The target is a plasmid stabilization system protein from the Microgenomates group.

Target sequence, possibly a single domain: MIKKFYYSSQFEKNFSKLEKNLRTEAIEELNSFAENPEQTHYRIHPLRKKFSGWFSMTISPDLLIIFKFTKADHSAVLVHNIGTHEIYLN

Starting nanobody, numbered sequentially along the chain: EVQLVESGGGLVQPGGSLRLSCAASGFTFGIYPIAWFRQAPGKEREGVSGINTLLGSTYYADSVKGRFTISSDNAKNTVYLQMNSLRPEDTAVYYCARLFFLFPRGLRTEDADYWGKGTLVTVSS

All structures and binding outcomes here are predicted rather than measured.

The first round makes Gly30→Ser/Phe101→Met/Leu102→Asn in CDR1 and CDR3 of a nanobody that has no reliable docked position. The result is a far better predicted binder and becomes the best design so far. Asn102 rests against the target's Asn31, while Ser30 and Met101 only graze the surface. Smaller, more polar CDR3 residues may help the loop settle, but no swap can be credited alone.

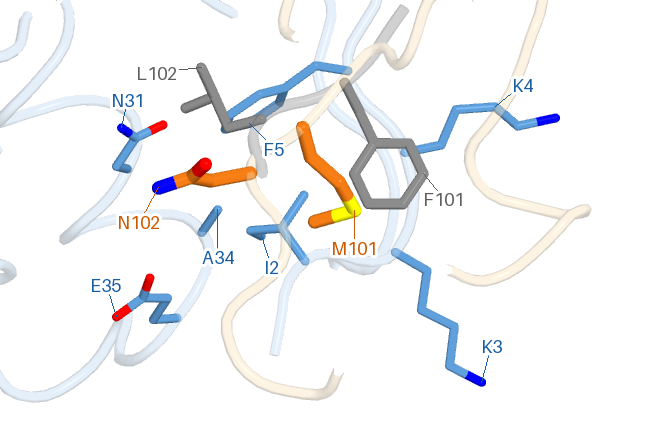
Phe101→Met/Leu102→Asn near the target's Ile2, Lys3, Asn31 and Ala34, with old side chains gray, new ones orange and target residues blue. Each close-up shows one of several predicted models, with close polar atoms joined by dashes; a bond that most other predictions lack is treated as absent in the text.

Round 2 tries Tyr32→Ala/Leu55→Lys. In CDR1, Tyr32 packs against the target's Tyr7 and Glu12 and hydrogen-bonds to the latter; in CDR2, Leu55 covers the target's Thr24, Ile27 and Glu28. The pair is expected to hurt badly. Ala32 makes no lasting contact, and Lys55 forms a salt bridge with Glu28 but leaves Ile27. The charge pair apparently cannot repay the lost contacts.

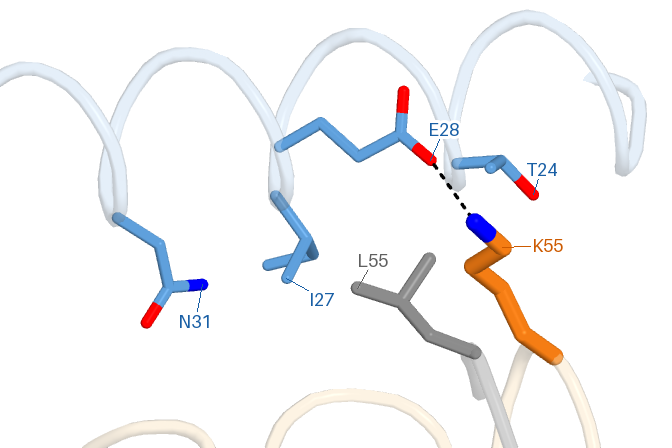
Leu55→Lys beside the target's Thr24, Ile27 and Glu28.

Next comes Asn52→Arg/Leu54→Val/Arg105→Asn. In CDR2, Asn52 brushes the target's Ile27 and Asn31, and Leu54 lies on its Arg23, Thr24 and Ile27; CDR3's Arg105 meets the target's Met1. This variant is much less likely to bind, by the model, and has no dependable pose. Arginine may crowd position 52, or valine may fall short of the helix.

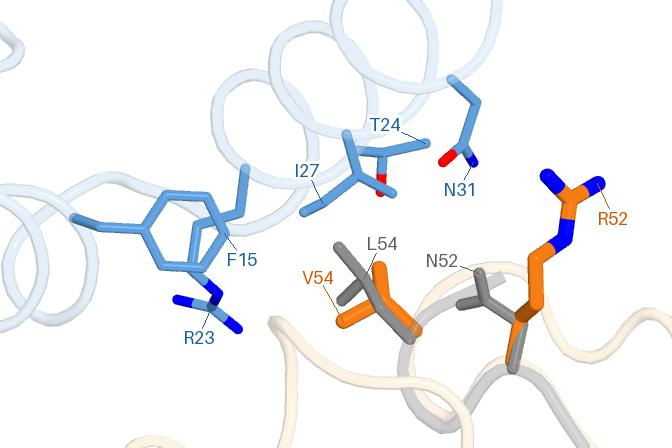
Leu54→Val/Asn52→Arg with the target's Arg23, Thr24, Ile27 and Asn31.

Round 4, Ile31→Phe/Phe100→Val, changes a CDR1 residue nestled among the target's Tyr7, Phe11, Glu12 and Phe15, and a CDR3 ring lying on its Lys4. Affinity is expected to fall sharply, and docking becomes uncertain. Phenylalanine may be too bulky for that aromatic cluster, while valine offers Lys4 less surface.

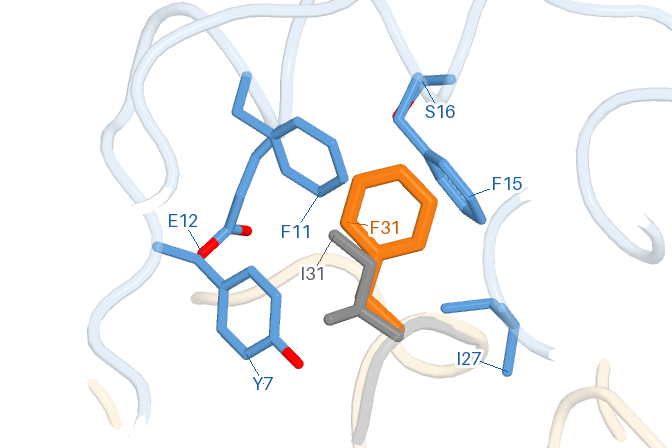
Ile31→Phe, overlaid on the earlier pose, among the target's Tyr7, Phe11 and Phe15.

Leu54→Gln/Asn102→Ser follows, at residues touching the target's Arg23, Thr24 and Ile27, and its Asn31, respectively. Predicted binding is about unchanged, and the swaps are not kept. Both new residues preserve the packing, and Gln54 adds a hydrogen bond to Thr24. An uncharged side chain of roughly leucine's size seems able to do the job at 54.

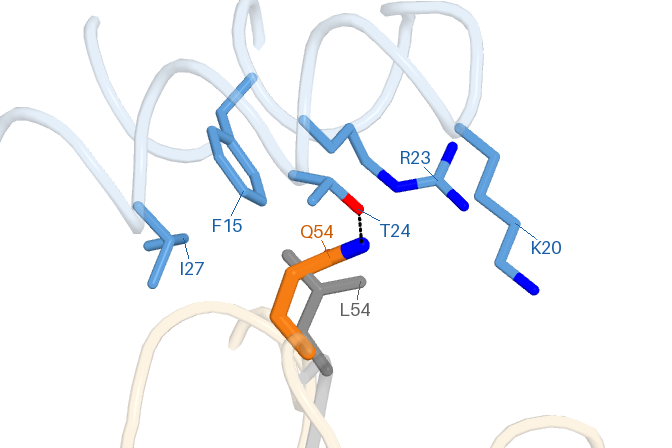
Leu54→Gln against the target's Arg23, Thr24 and Ile27.

In round 6, Phe27→Asn/Arg105→Asn replaces a CDR1 ring that grazes the target's Glu12 and the arginine on its Met1. The swaps are predicted to impair binding severely, leaving no settled pose. Such modest contacts do not explain this, though Phe27 may support CDR1's shape.

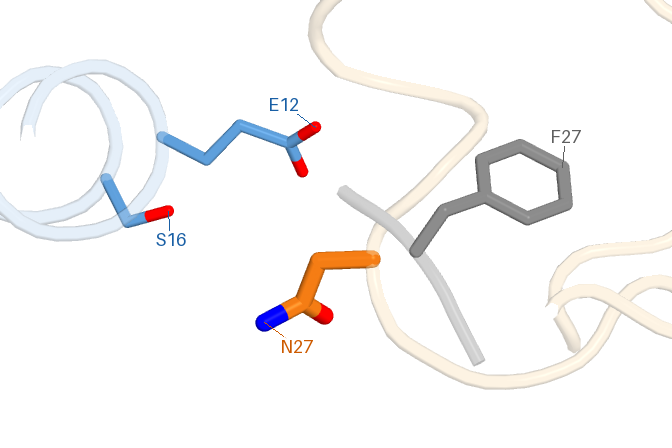
Phe27→Asn, overlaid on the earlier pose, near the target's Glu12 and Ser16.

Round 7 tests Leu54→Asp/Leu55→Asp/Arg105→Ile. The leucines share the target's Ile27 and Thr24, and the arginine contacts its Met1. This is a far poorer predicted binder, which the model cannot place reliably. Aspartates would cover hydrophobic Ile27 poorly, and Asp55 could repel the target's Glu28.

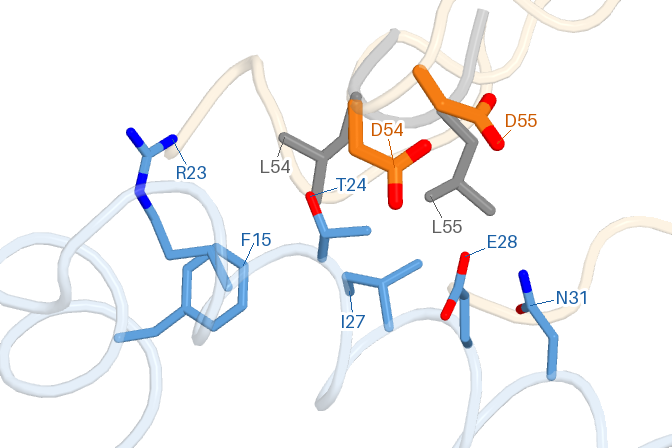
Leu54→Asp/Leu55→Asp, overlaid on the earlier pose, facing the target's Arg23, Ile27 and Glu28.

Tyr32→Trp is then tried alone, replacing the ring that touches the target's Tyr7 and hydrogen-bonds to its Glu12. It is expected to reduce affinity greatly, and no convincing pose remains. Aromatic character is apparently not enough: the indole is wider and cannot put a donor where tyrosine holds its hydroxyl.

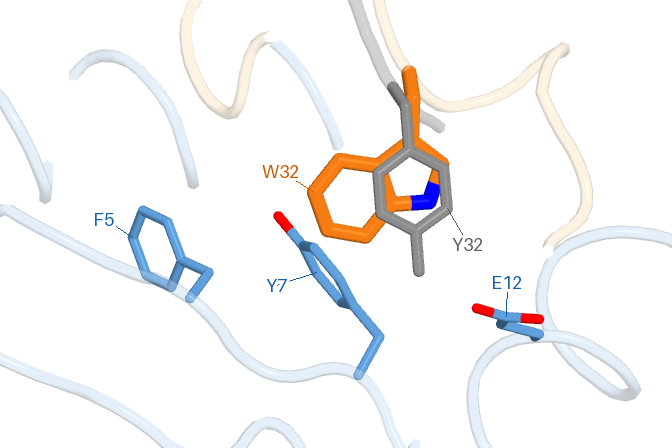
Tyr32→Trp near the target's Phe5, Tyr7 and Glu12.

Round 9 combines Phe27→Ile/Leu55→Phe/Phe100→Tyr. The old residues respectively skim the target's Glu12, cover its Thr24, Ile27 and Glu28, and rest on its Lys4. By the model, the variant is far less likely to bind and lacks a clear pose. A rigid ring at 55 may fit the helix badly, although either other swap could be responsible.

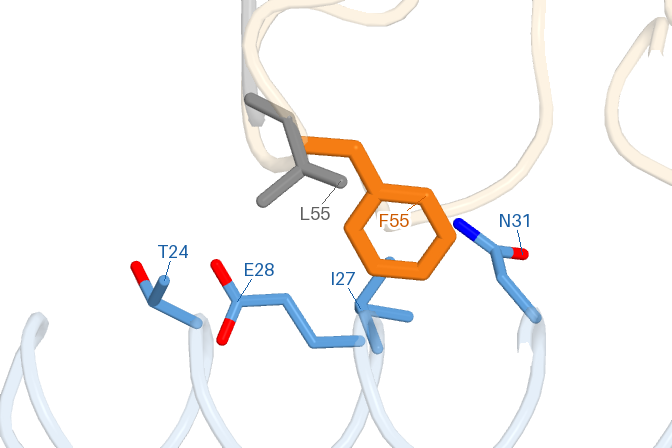
Leu55→Phe, overlaid on the earlier pose, beside the target's Thr24, Ile27 and Glu28.

Ile31→Val/Tyr32→Phe/Arg105→Asn makes up round 10, altering the CDR1 pair on the target's Tyr7, Phe11, Glu12 and Phe15, and the contact with its Met1. The set is expected to hurt greatly, with no trustworthy docking. Valine gives up packing and phenylalanine lacks the hydroxyl for Glu12, but Asn105, present in other poorly rated variants, may contribute.

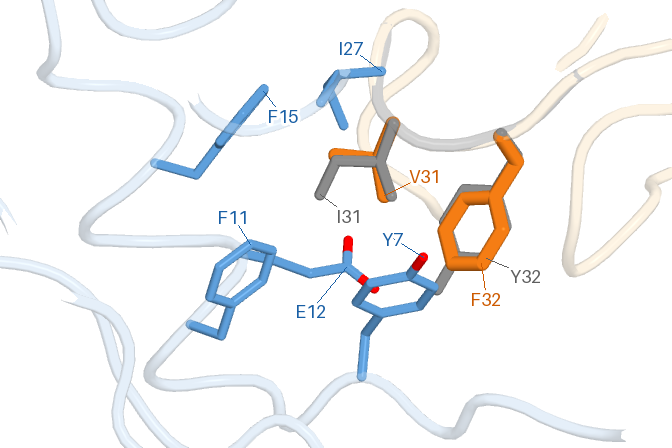
Ile31→Val/Tyr32→Phe, overlaid on the earlier pose, with the target's Tyr7, Glu12 and Phe15.

Round 11 makes just Asn52→Gln, at the residue lightly touching the target's Ile27 and Asn31. It is predicted to improve binding and gives the new best design so far. Gln52 only brushes Ile27, but the binder's Leu54 now also reaches the target's Lys20. The benefit may be indirect, through a reseating of CDR2.

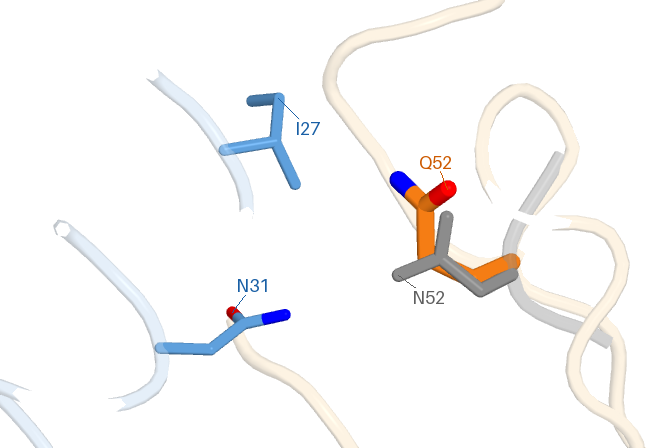
Asn52→Gln near the target's Ile27 and Asn31.

Round 12 tries Tyr32→Arg/Leu54→Arg, replacing the partner of the target's Tyr7 and Glu12 and the leucine on its Lys20, Arg23, Thr24 and Ile27. Binding is predicted to be heavily impaired, and the pose becomes unreliable. Arg32 could pair with Glu12 in principle but lacks tyrosine's shape, while Arg54 would bring positive charge toward Lys20 and Arg23.

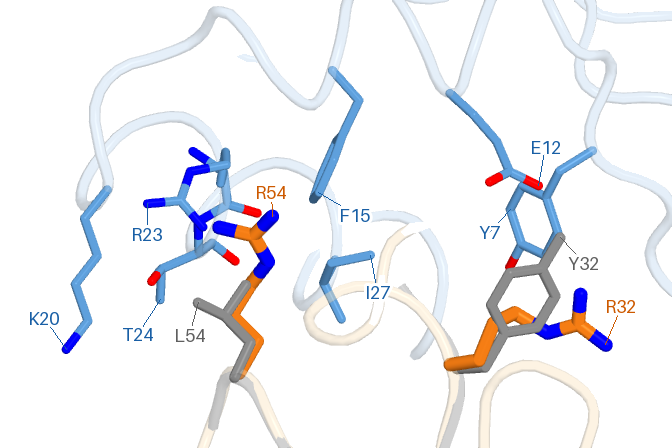
Leu54→Arg/Tyr32→Arg, overlaid on the earlier pose, with the target's Tyr7, Glu12, Lys20 and Arg23.

Thr28→Asp/Phe100→Trp comes next. CDR1's Thr28 hydrogen-bonds to the target's Glu12 and Ser16 and packs against Glu12 and Phe15; Phe100 lies on the target's Lys4 and Phe5. The pair is expected to enhance affinity and is carried forward. Trp100 spreads over the target's Ile2, Lys3, Lys4, Phe5 and Ala34, hydrogen-bonding to the Lys3 backbone. Asp28 keeps only the backbone bond to Glu12 and the Phe15 contact.

Elsewhere, the binder's Met101 settles on Ala34, its Asn102 gains a backbone hydrogen bond with the target's Asn31, and its Asp113 forms a salt bridge with Lys4. Its Arg105 leaves Met1, and its Tyr32 stops packing on Glu12 but keeps the hydrogen bond. The broad indole plausibly drives the gain, though neither swap is tested alone.

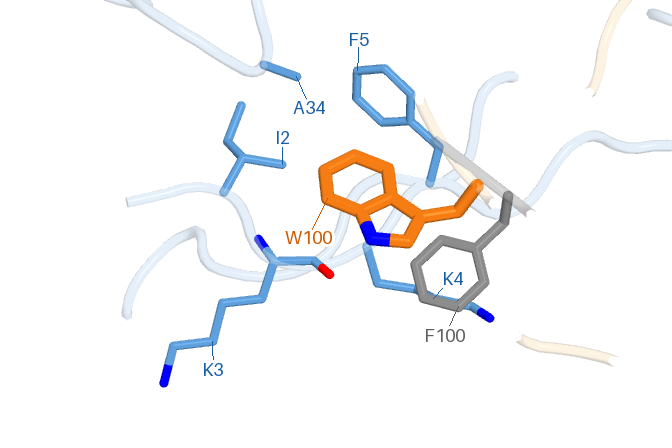
Phe100→Trp among the target's Ile2, Lys3, Lys4, Phe5 and Ala34.

Round 14 applies Tyr32→Leu to the residue contacting the target's Tyr7 and Glu12. The variant is a poorer predicted binder. Leu32 still packs against Tyr7 but cannot hydrogen-bond to Glu12, suggesting that tyrosine's well-placed hydroxyl matters alongside its ring.

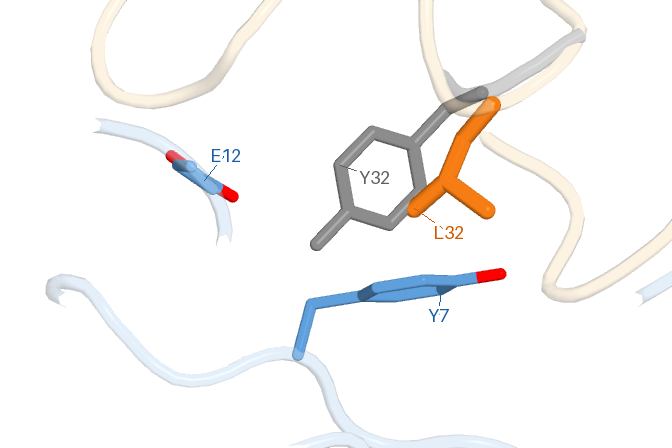
Tyr32→Leu with the target's Tyr7 and Glu12.

In round 15, Ser30→Lys/Leu54→Tyr/Asn102→His changes a serine skimming the target's Phe15, Arg23 and Ile27, the leucine on its Lys20-to-Ile27 stretch, and the asparagine bonded to its Asn31. Affinity is expected to drop steeply, with no credible pose. All the replacements are larger, so crowding is plausible, and Lys30 may be repelled by Arg23.

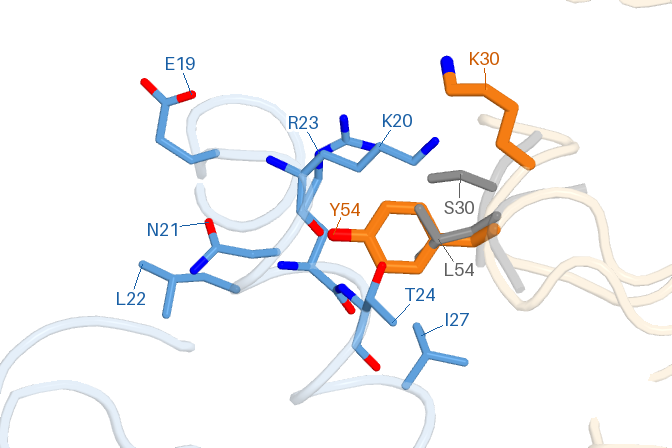
Leu54→Tyr/Ser30→Lys, overlaid on the earlier pose, near the target's Lys20, Arg23 and Ile27.

Round 16 is Asp28→Met/Ser30→Lys/Leu55→Trp. Asp28 touches the target's Glu12 and Phe15, Ser30 sits by its Arg23, and Leu55 covers its Thr24, Ile27 and Glu28. The result is a much poorer predicted binder that docks nowhere reliably. Lysine at 30 and a ring at 55 are again suspects, though neither is isolated.

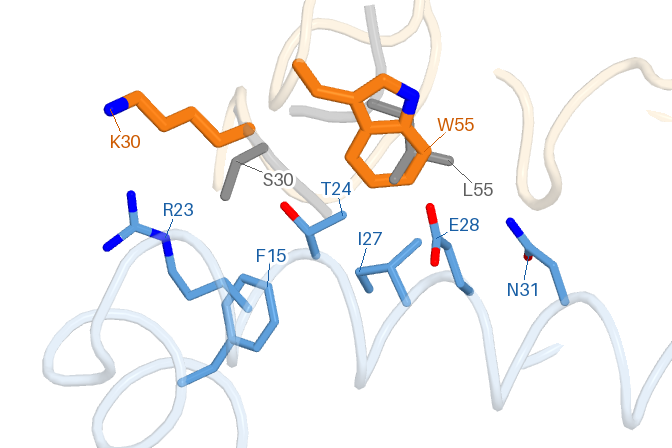
Leu55→Trp/Ser30→Lys with the target's Arg23, Thr24, Ile27 and Glu28.

Round 17 tries Ser30→Gly/Trp100→Phe/Met101→Gly, at the serine grazing the target's Ile27, the tryptophan spanning its Ile2 to Phe5, and the methionine on its Ala34. These swaps are expected to hurt. Phe100 packs only on Lys4, with a backbone hydrogen bond to Phe5, and Gly101 makes no steady contact. The binder regains packing on the target's Glu12 and Met1, but its Ile31 leaves the target's Ile27, and its Asn102 bond and Asp113 salt bridge disappear. A smaller, more flexible CDR3 probably holds this surface less well.

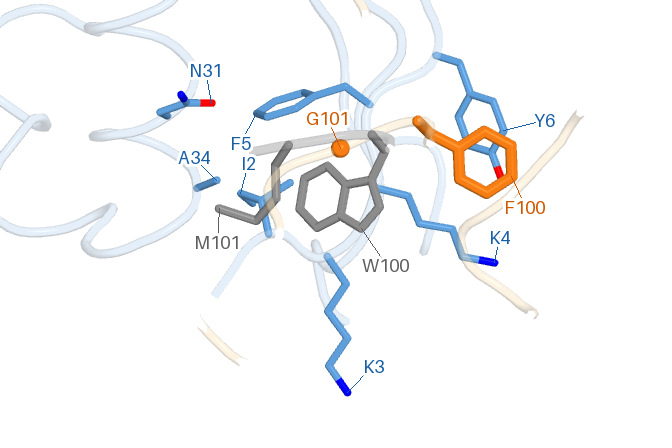
Trp100→Phe/Met101→Gly near the target's Lys3, Lys4, Phe5 and Ala34.

The overall best design comes from round 13 and carries Thr28→Asp/Gly30→Ser/Asn52→Gln/Phe100→Trp/Phe101→Met/Leu102→Asn. It is a far better predicted binder than the start, with a confidently modelled interface.

Final sequence: EVQLVESGGGLVQPGGSLRLSCAASGFDFSIYPIAWFRQAPGKEREGVSGIQTLLGSTYYADSVKGRFTISSDNAKNTVYLQMNSLRPEDTAVYYCARLWMNFPRGLRTEDADYWGKGTLVTVSS

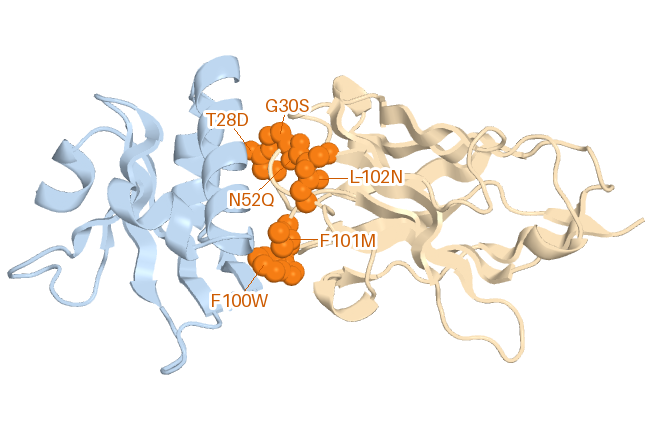
The final complex, with the target pale blue, the binder pale orange and side chains that differ from the start as orange spheres.

For this target, the predictions favor a close fit from every CDR. In CDR1, they favor isoleucine at 31 against the target's Tyr7, Phe11 and Phe15, tyrosine at 32 to reach its Glu12, and a small residue at 30; position 28 bonds to Glu12 through its backbone. In CDR2, they favor glutamine at 52 and leucines at 54 and 55 over the target's Ile27, with glutamine apparently tolerated at 54. In CDR3, they favor tryptophan at 100 across the target's N-terminal residues, supported by the binder's Met101, Asn102, Pro104 and Asp113 on the target's Ala34, Asn31, Glu35 and Lys4, respectively.

The clearest thing to avoid is replacing the binder's Tyr32. On weaker evidence from combined swaps, the predictions also disfavor charges or rings at 54 and 55, lysine at 30, resizing Ile31, shrinking position 100, and replacing Phe27 or Arg105.